# Mutating a helical minibinder against a DjlA N-terminal domain-containing protein

The starting design is a 94-residue minibinder that lays two helices against its target, a bacterial co-chaperone DjlA N-terminal domain-containing protein. All structures and effects described here come from computation, and none has been confirmed by experiment.

Target sequence: MATTNDKEFRVKLETLSVSQQRQVAALFVQRVLGLSNDVRIKAALDMAMRADISDAELAVVSQAANTARVESYAQCGRDSDWNTQAGLFVAKAAVSCVRPDVEGQNLAWDAAMQVRVARTCEAASGDVTDHKEAEAQYAILDDFLSK

Starting design: DDEEIEDEIVELFNEALRMLLKIAKILRKAGGNSKEFMKKLKDLFMKVPDLFSEFPSSTDFEEVSKKVKEVYLRFKEFLEEAKKFYKKKKKKNQ

Folding the sequences together gives this model.
């Protein structure tokens, strides 16, 4: 059944294992990867796509992603432009892909929300009033679950 | 009903994002970037994702909903400020 709203989206996301949450989160972040040029972001996505991540590998990449987030935050404090702001939210989404699992939290949901924020920042420079990122995320999840 | 509160929180989040785009468009039409208004918009916007990062893990959805509604109302107030700014600039250009 095709996902048409966030209620259905959340229900489907709750069916995912932690490994699947990381993979789906990475697919969401890939849509906005072009809004960042930090190599640590792509490295986090590559790690999140793996089914066999060790705790040690995860810790290294998670630390690097968090460092990218902190540096992006500092850059936002110096600059007021929307591109710098978009980069921050791409970094926050990448952190969601590779952070340690916490019961009661869904990594893919968190990444999805950060990606919508990043897309909003990108769109703030244009005339679009609805970028339709939620609908794109629904399609990604439906495709992932169909395999 | 917790499910209804969750649905409302998510709708308000998405509406806040759309409202940000409306405000940004109005400010650009008012003669480019007002750095002061754009900084205020950025500062207000930074609060939204922090509230929603707590959303799936919170056991007090009514408190989260209250916080989200407060932020949403601040966006509505800022939208009205942006509209007034636009009218002022439009009147000056006439």
């Amino acid at each position: 059944m095709a996902t048409t709203n966030d209620k259905e989206f959340r229900v489907k996301l709750e069916t995912l294992s932690v490994s699947q949450q990381r993979q789906v989160a990475a697919l969401f972040v890939q849509r906005v990867l072009g809004l960042s040029n930090d190599v640590r972001i792509k490295a986090a996505l590559d790690m999140a796509m793996r089914a066999d991540i060790s705790d040690a590998e995860l810790a290294v990449v998670s630390q690097a992603a968090n460092t990218a987030r902190v540096e992006s935050y500092a850059q936002c404090g110096r600059d007021s432009d929307w591109n710098t702001q978009a980069g921050l939210f791409v970094a926050k989404a990448a952190v969601s892909c590779v952070r340690p699992d916490v019961e009661g939290q869904n990594l893919a949901w968190d990444a999805a929300m950060q990606v919508r924020v990043a897309r909003t920042c990108e769109a703030a420079s244009g005339d679009v009033t609805d970028h339709k990122e939620a609908e794109a995320q629904y399609a990604i999840l439906d495709d992932f679950l169909s395999k | 009903d917790d499910e209804e509160i969750e649905d409302e929180i998510v709708e308000l989040f998405n509406e806040a994002l759309r409202m940000l785009l409306k405000i940004a468009k109005i400010l650009r039409k008012a003669g480019g970037n007002s750095k002061e208004f754009m900084k205020k918009l950025k500062d207000l916007f930074m609060k939204v994702p922090d509230l929603f990062s707590e959303f799936p893990s919170s056991t007090d959805f009514e408190e989260v909903s209250k916080k989200v509604k407060e932020v949403y109302l601040r966006f509505k107030e800022f939208l009205e400020e942006a509209k007034k700014f636009y009218k002022k600039k439009k009147k000056k250009n006439q």

Helix 1 of the binder begins with acidic residues facing the target's Lys7 and Arg10. It runs past target Met113, Arg116 and Thr120, and ends with binder Arg28 hydrogen-bonded to the backbone of target Ala124 and Gly126. Helix 2 comes back across the target's aromatic residues Trp82, Phe89 and Trp109. Each step is compared with the parent sequence, the highest-ranked design up to that point.

## Step 1: P56L

P56L is expected to help. In helix 2, Pro56 rests against target Trp109, whereas leucine reaches Asp110 and binder Phe52 takes up contact with Trp109. Leucine offers a longer nonpolar side chain and restores a backbone NH, either of which may let this stretch settle better. The mutation enters the parent sequence.

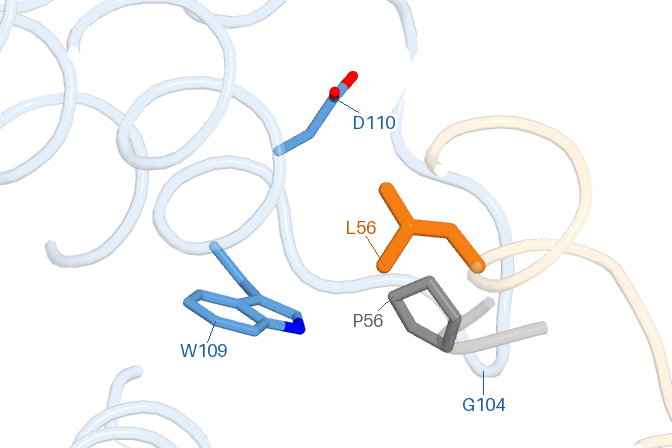
P56L beside target Gly104, Trp109 and Asp110, with the old side chain in gray, the new one in orange and target residues in blue. Dashes in these pictures mark polar contacts in a single prediction; the text counts only contacts that most of the models share.

## Step 2: E6M

With E6M, predicted affinity decreases. Glu6, early in helix 1, forms a salt bridge with target Arg10. Methionine still lies against the arginine but cannot pair with its charge. Binder Glu3 switches from target Lys7 to Arg10, apparently without making up the loss.

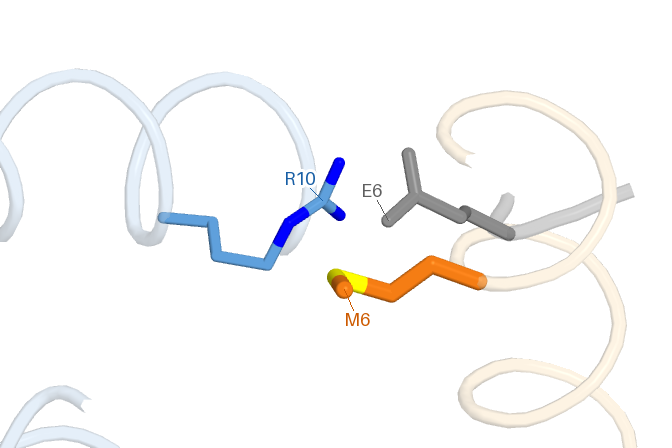
E6M and target Arg10.

## Step 3: E6K

E6K underperforms in silico. The salt bridge gives way to a positive charge close to target Arg10, which is probably repulsive, and binder Glu3 loses its pairing with target Lys7. The parent sequence keeps Glu6.

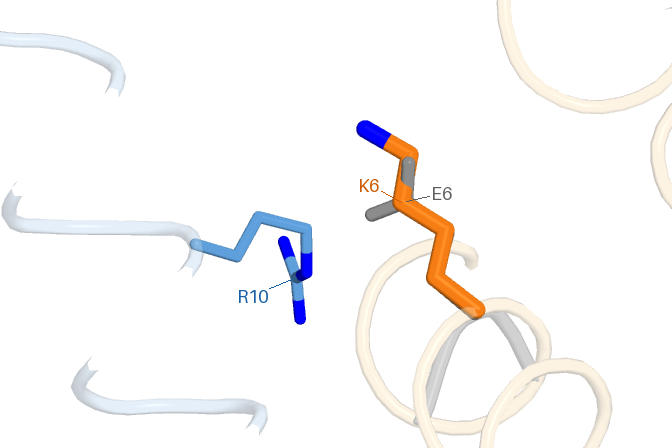
E6K next to target Arg10.

## Step 4: F13H + L17I

The predicted effect of F13H + L17I is strongly negative. In the middle of helix 1, Phe13 only grazes target Met113, and histidine actually makes fuller contact. Leu17 spans target Arg116 and Thr120, but isoleucine keeps only Thr120, and binder Asn14 loses its hydrogen bond to Arg116. A polar ring in a nonpolar spot and a β-branched residue with a different reach are both plausible causes, and this step cannot separate them.

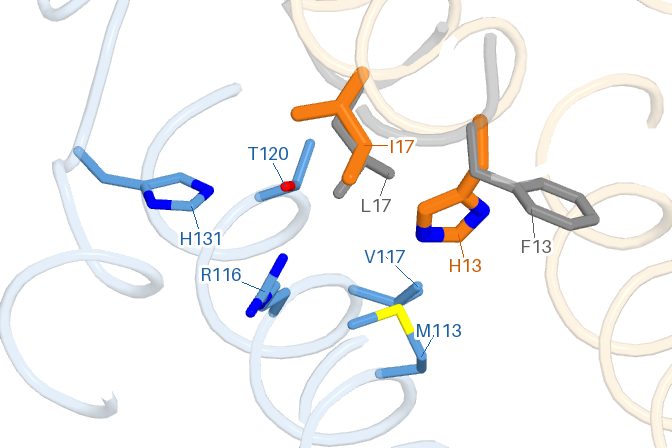
F13H + L17I with target Met113, Arg116, Val117, Thr120 and His131.

## Step 5: R28Y + F45L

R28Y + F45L is expected to hurt considerably. Binder Arg28 bonds to the target backbone at Ala124 and Gly126 and pairs with Asp127, while tyrosine finds no lasting partner. In helix 2, Phe45 sits against target Val117, Thr120 and Cys121. The smaller leucine keeps Val117 and meets Phe89, but leaves Thr120 and Cys121. Either the lost polar anchor or the reduced nonpolar bulk could be responsible.

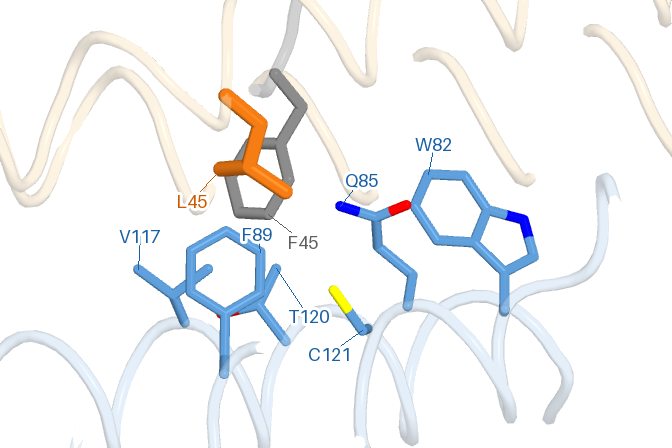
F45L among target Trp82, Gln85, Phe89, Val117, Thr120 and Cys121.

## Step 6: K25N

Predicted affinity decreases with K25N. Lys25, late in helix 1, only brushes target Asp127 and Thr129, and asparagine is similarly distant from this loop. Binder Arg28, however, loses its close fit against target Ser125 and Gly126. The short side chain, which is also less comfortable in a helix, may unsettle its neighbors.

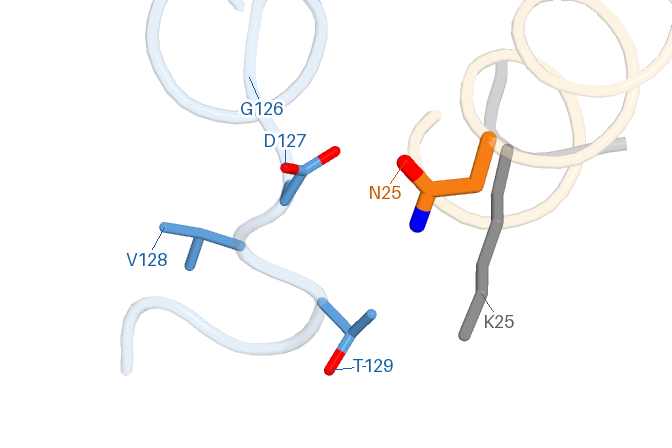
K25N near target Gly126, Asp127, Val128 and Thr129.

## Step 7: R18Y + A24W

R18Y + A24W underperforms by a wide margin in silico. In helix 1, Arg18 lies against target Asp130, which tyrosine hardly reaches. Ala24 fits against target Ala124, and tryptophan adds a backbone hydrogen bond there and contact with Trp82. Meanwhile, binder Leu20 loses Trp82 and Leu17 loses Thr120. The bulky ring may be wedging the helix out of place, though removing a positive charge beside Asp130 could also contribute.

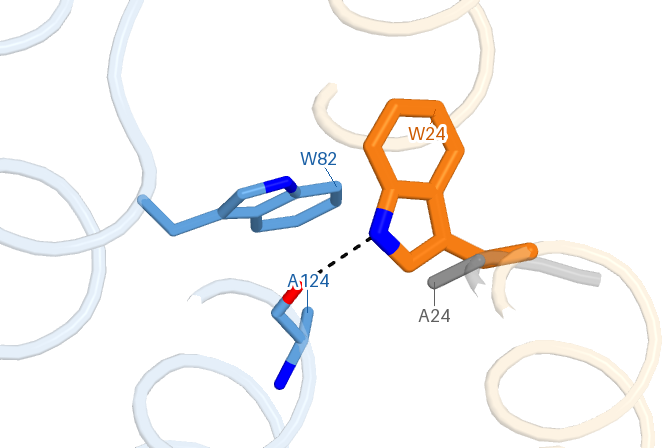
A24W with target Trp82 and Ala124.

## Step 8: F45D

For F45D, the predicted effect is negative. Aspartate touches target Trp82 and hydrogen-bonds to Gln85, but gives up Val117, Thr120 and Cys121. With position 45 now changed alone, the likely reading is that this largely nonpolar patch needs a large hydrophobic group, and a new hydrogen bond does not compensate.

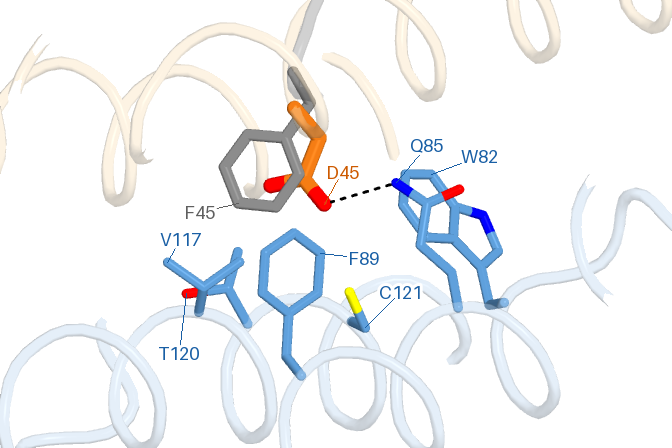
F45D amid target Trp82, Gln85, Phe89, Val117, Thr120 and Cys121.

## Step 9: V10T + M38A + K42N

V10T + M38A + K42N leaves predicted affinity about the same. In helix 1, threonine keeps the contacts of Val10 with target Asp6 and Trp109 but drops Arg10. In helix 2, alanine loses the hold of Met38 on target Trp82, which binder Phe45 now touches. Asparagine trades the contacts of Lys42 with Ser80 and Gln85 for a hydrogen bond to Gln85. Gains and losses may cancel, and the parent sequence is unchanged.

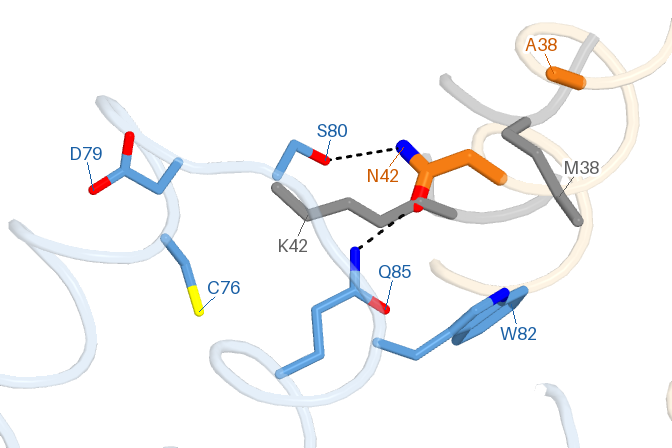
M38A and K42N with target Cys76, Asp79, Ser80, Trp82 and Gln85.

## Step 10: E6A

E6A is expected to hurt. Alanine is too short to do more than skim target Arg10, and the salt bridge disappears. Since methionine, lysine and alanine all fall short here, the missing negative charge is the simplest shared explanation.

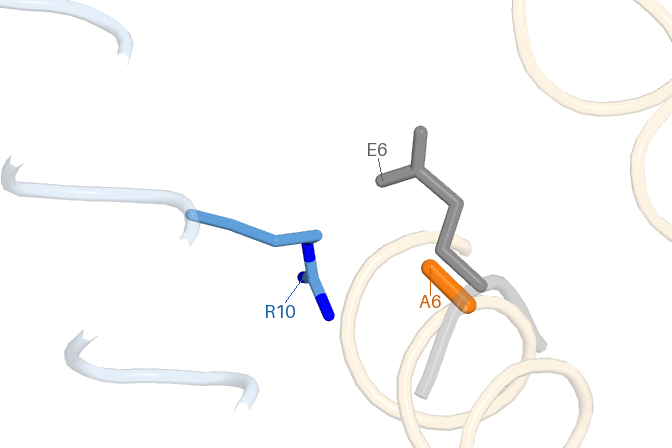
E6A opposite target Arg10.

## Step 11: L21I + S53D

L21I + S53D outperforms the parent sequence in silico. In helix 1, isoleucine keeps the contacts of Leu21 with target Thr120, Ala123 and Thr129, losing Ala124. In helix 2, Ser53 scarcely reaches target Gln114, whereas aspartate forms a salt bridge with Lys92, despite the like charge of target Asp110 nearby. That ion pair is an attractive explanation, but neither mutation is tested alone. Both are carried forward.

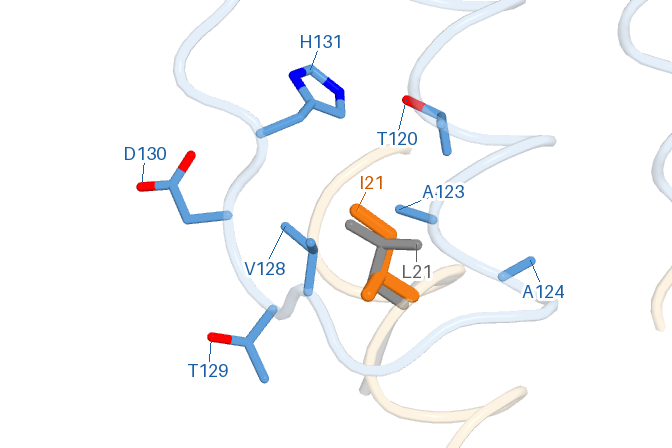
L21I with target Thr120, Ala123, Ala124 and the stretch from Val128 to His131.

## Step 12: V10T + P49V + F52L

Predicted affinity increases with V10T + P49V + F52L. Thr10 again keeps target Asp6 and Trp109 while releasing Arg10, which now pairs with binder Asp7. Valine retains the contact of Pro49 with target Phe89. Leucine at 52 keeps Met113 but gives up Trp109, and binder Leu56 gains Met113. Removing another proline may make helix 2 more regular, although the contacts do not show which mutation matters. All three join the parent sequence.

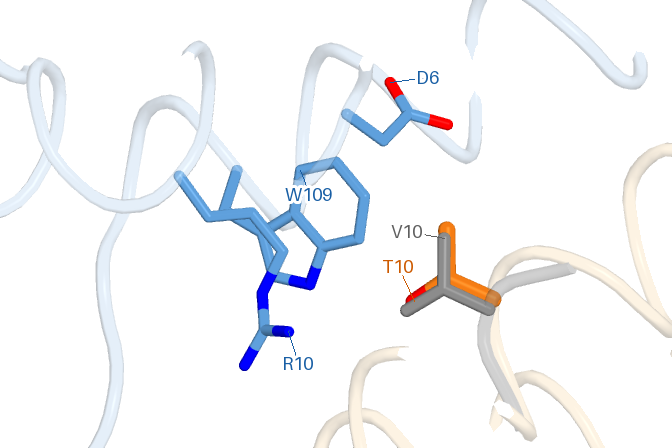
V10T beside target Asp6, Arg10 and Trp109.

## Step 13: K25Q + I26T

The predicted effect of K25Q + I26T is roughly neutral. Lys25 now rests against target Thr129, and glutamine replaces this with hydrogen bonds to the backbone of Ala123, Gly126 and Val128. Binder position 26 has no persistent target contact as either isoleucine or threonine. The pair is not kept.

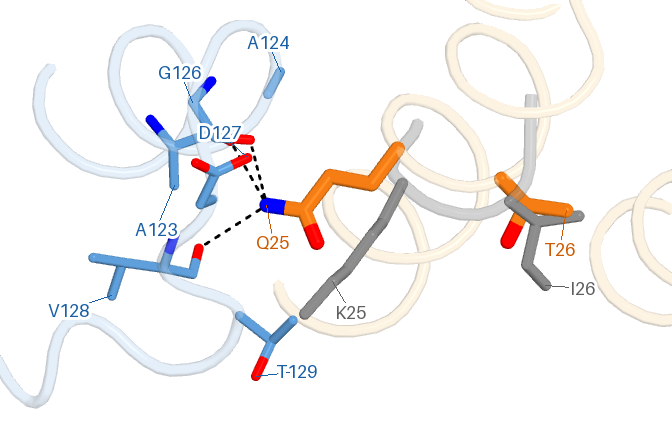
K25Q + I26T near target Ala123, Ala124 and the loop from Gly126 to Thr129.

## Step 14: K25Q

Alone, K25Q is expected to make little difference. Glutamine forms the same backbone bonds, while binder Arg28 loses its bond to target Ala124. Such bonds may largely replace ones the loop would make with water. Glutamine matches lysine where asparagine underperformed, which suggests that length or helix preference matters more than charge. Lys25 stays.

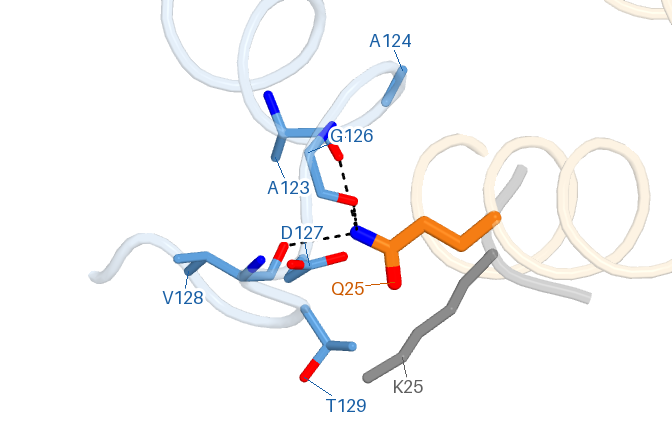
K25Q with target Ala123, Ala124, Gly126, Asp127, Val128 and Thr129.

## Step 15: L17F + K39I + M46L

L17F + K39I + M46L performs on a par with the parent sequence in silico. Phenylalanine keeps the contact of Leu17 with target Thr120 and adds Val117, so there seems to be room for a ring. The helix 2 mutations are peripheral: position 39 loses a glancing contact with target Asp79, and position 46 swaps one with Arg78 for one with Gln85. None is retained.

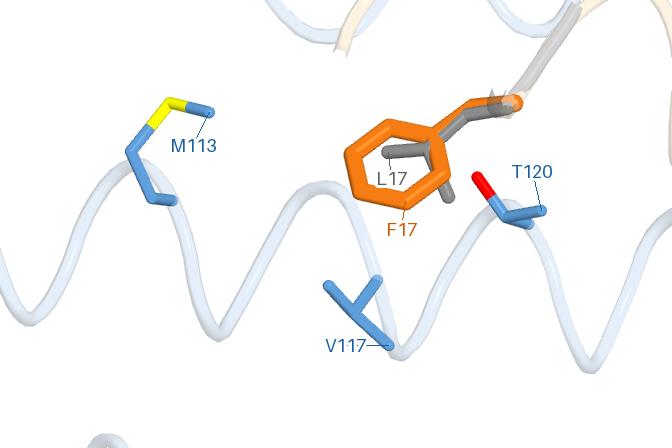
L17F with target Met113, Val117 and Thr120.

## The final design

The best design is that of step 12, carrying V10T + L21I + P49V + F52L + S53D + P56L. Its predicted affinity is far higher than that of the start, and its interface is modelled with confidence.

Final sequence: DDEEIEDEITELFNEALRMLIKIAKILRKAGGNSKEFMKKLKDLFMKVVDLLDEFLSSTDFEEVSKKVKEVYLRFKEFLEEAKKFYKKKKKKNQ

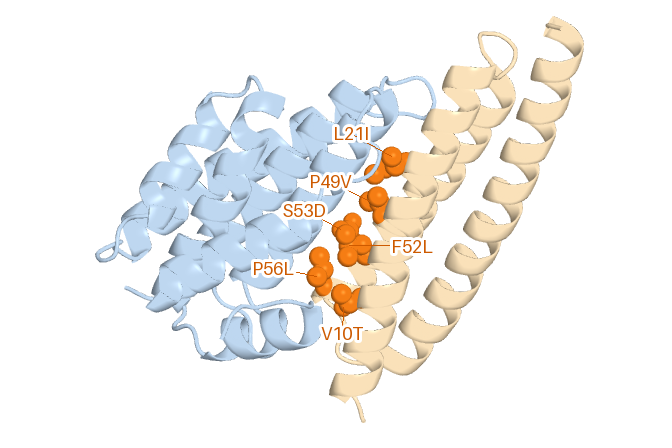
The whole final complex, with the target in pale blue, the binder in pale orange and side chains that differ from the start as orange spheres.

## What this target wants

The predictions favor a nonpolar center with matched charges around it. Binder Phe45 covers target Trp82, Phe89, Val117 and Cys121, while Leu17, Leu20 and Ile21 gather around Thr120. Along helix 2, the favored design has aliphatic residues at 49, 52 and 56, spread over target Phe89, Met113 and Trp109. Of these, only Leu56 is shown to be favorable on its own.

At the edges, the best-supported preference is an acid at binder position 6, facing target Arg10. Asp53 opposite target Lys92, Asn14 bonding to Asp6 and Arg116, and Arg28 bonding to the backbone of Ala124 and Gly126 also look worth keeping, though none is tested alone. Position 25 accepts a long polar side chain, either lysine or glutamine.

The predictions argue against a neutral or positive residue at 6, aspartate at 45 and asparagine at 25. The largest predicted losses come from F13H + L17I, R28Y + F45L and R18Y + A24W, so these pairs are best avoided, even though the blame within each remains unresolved.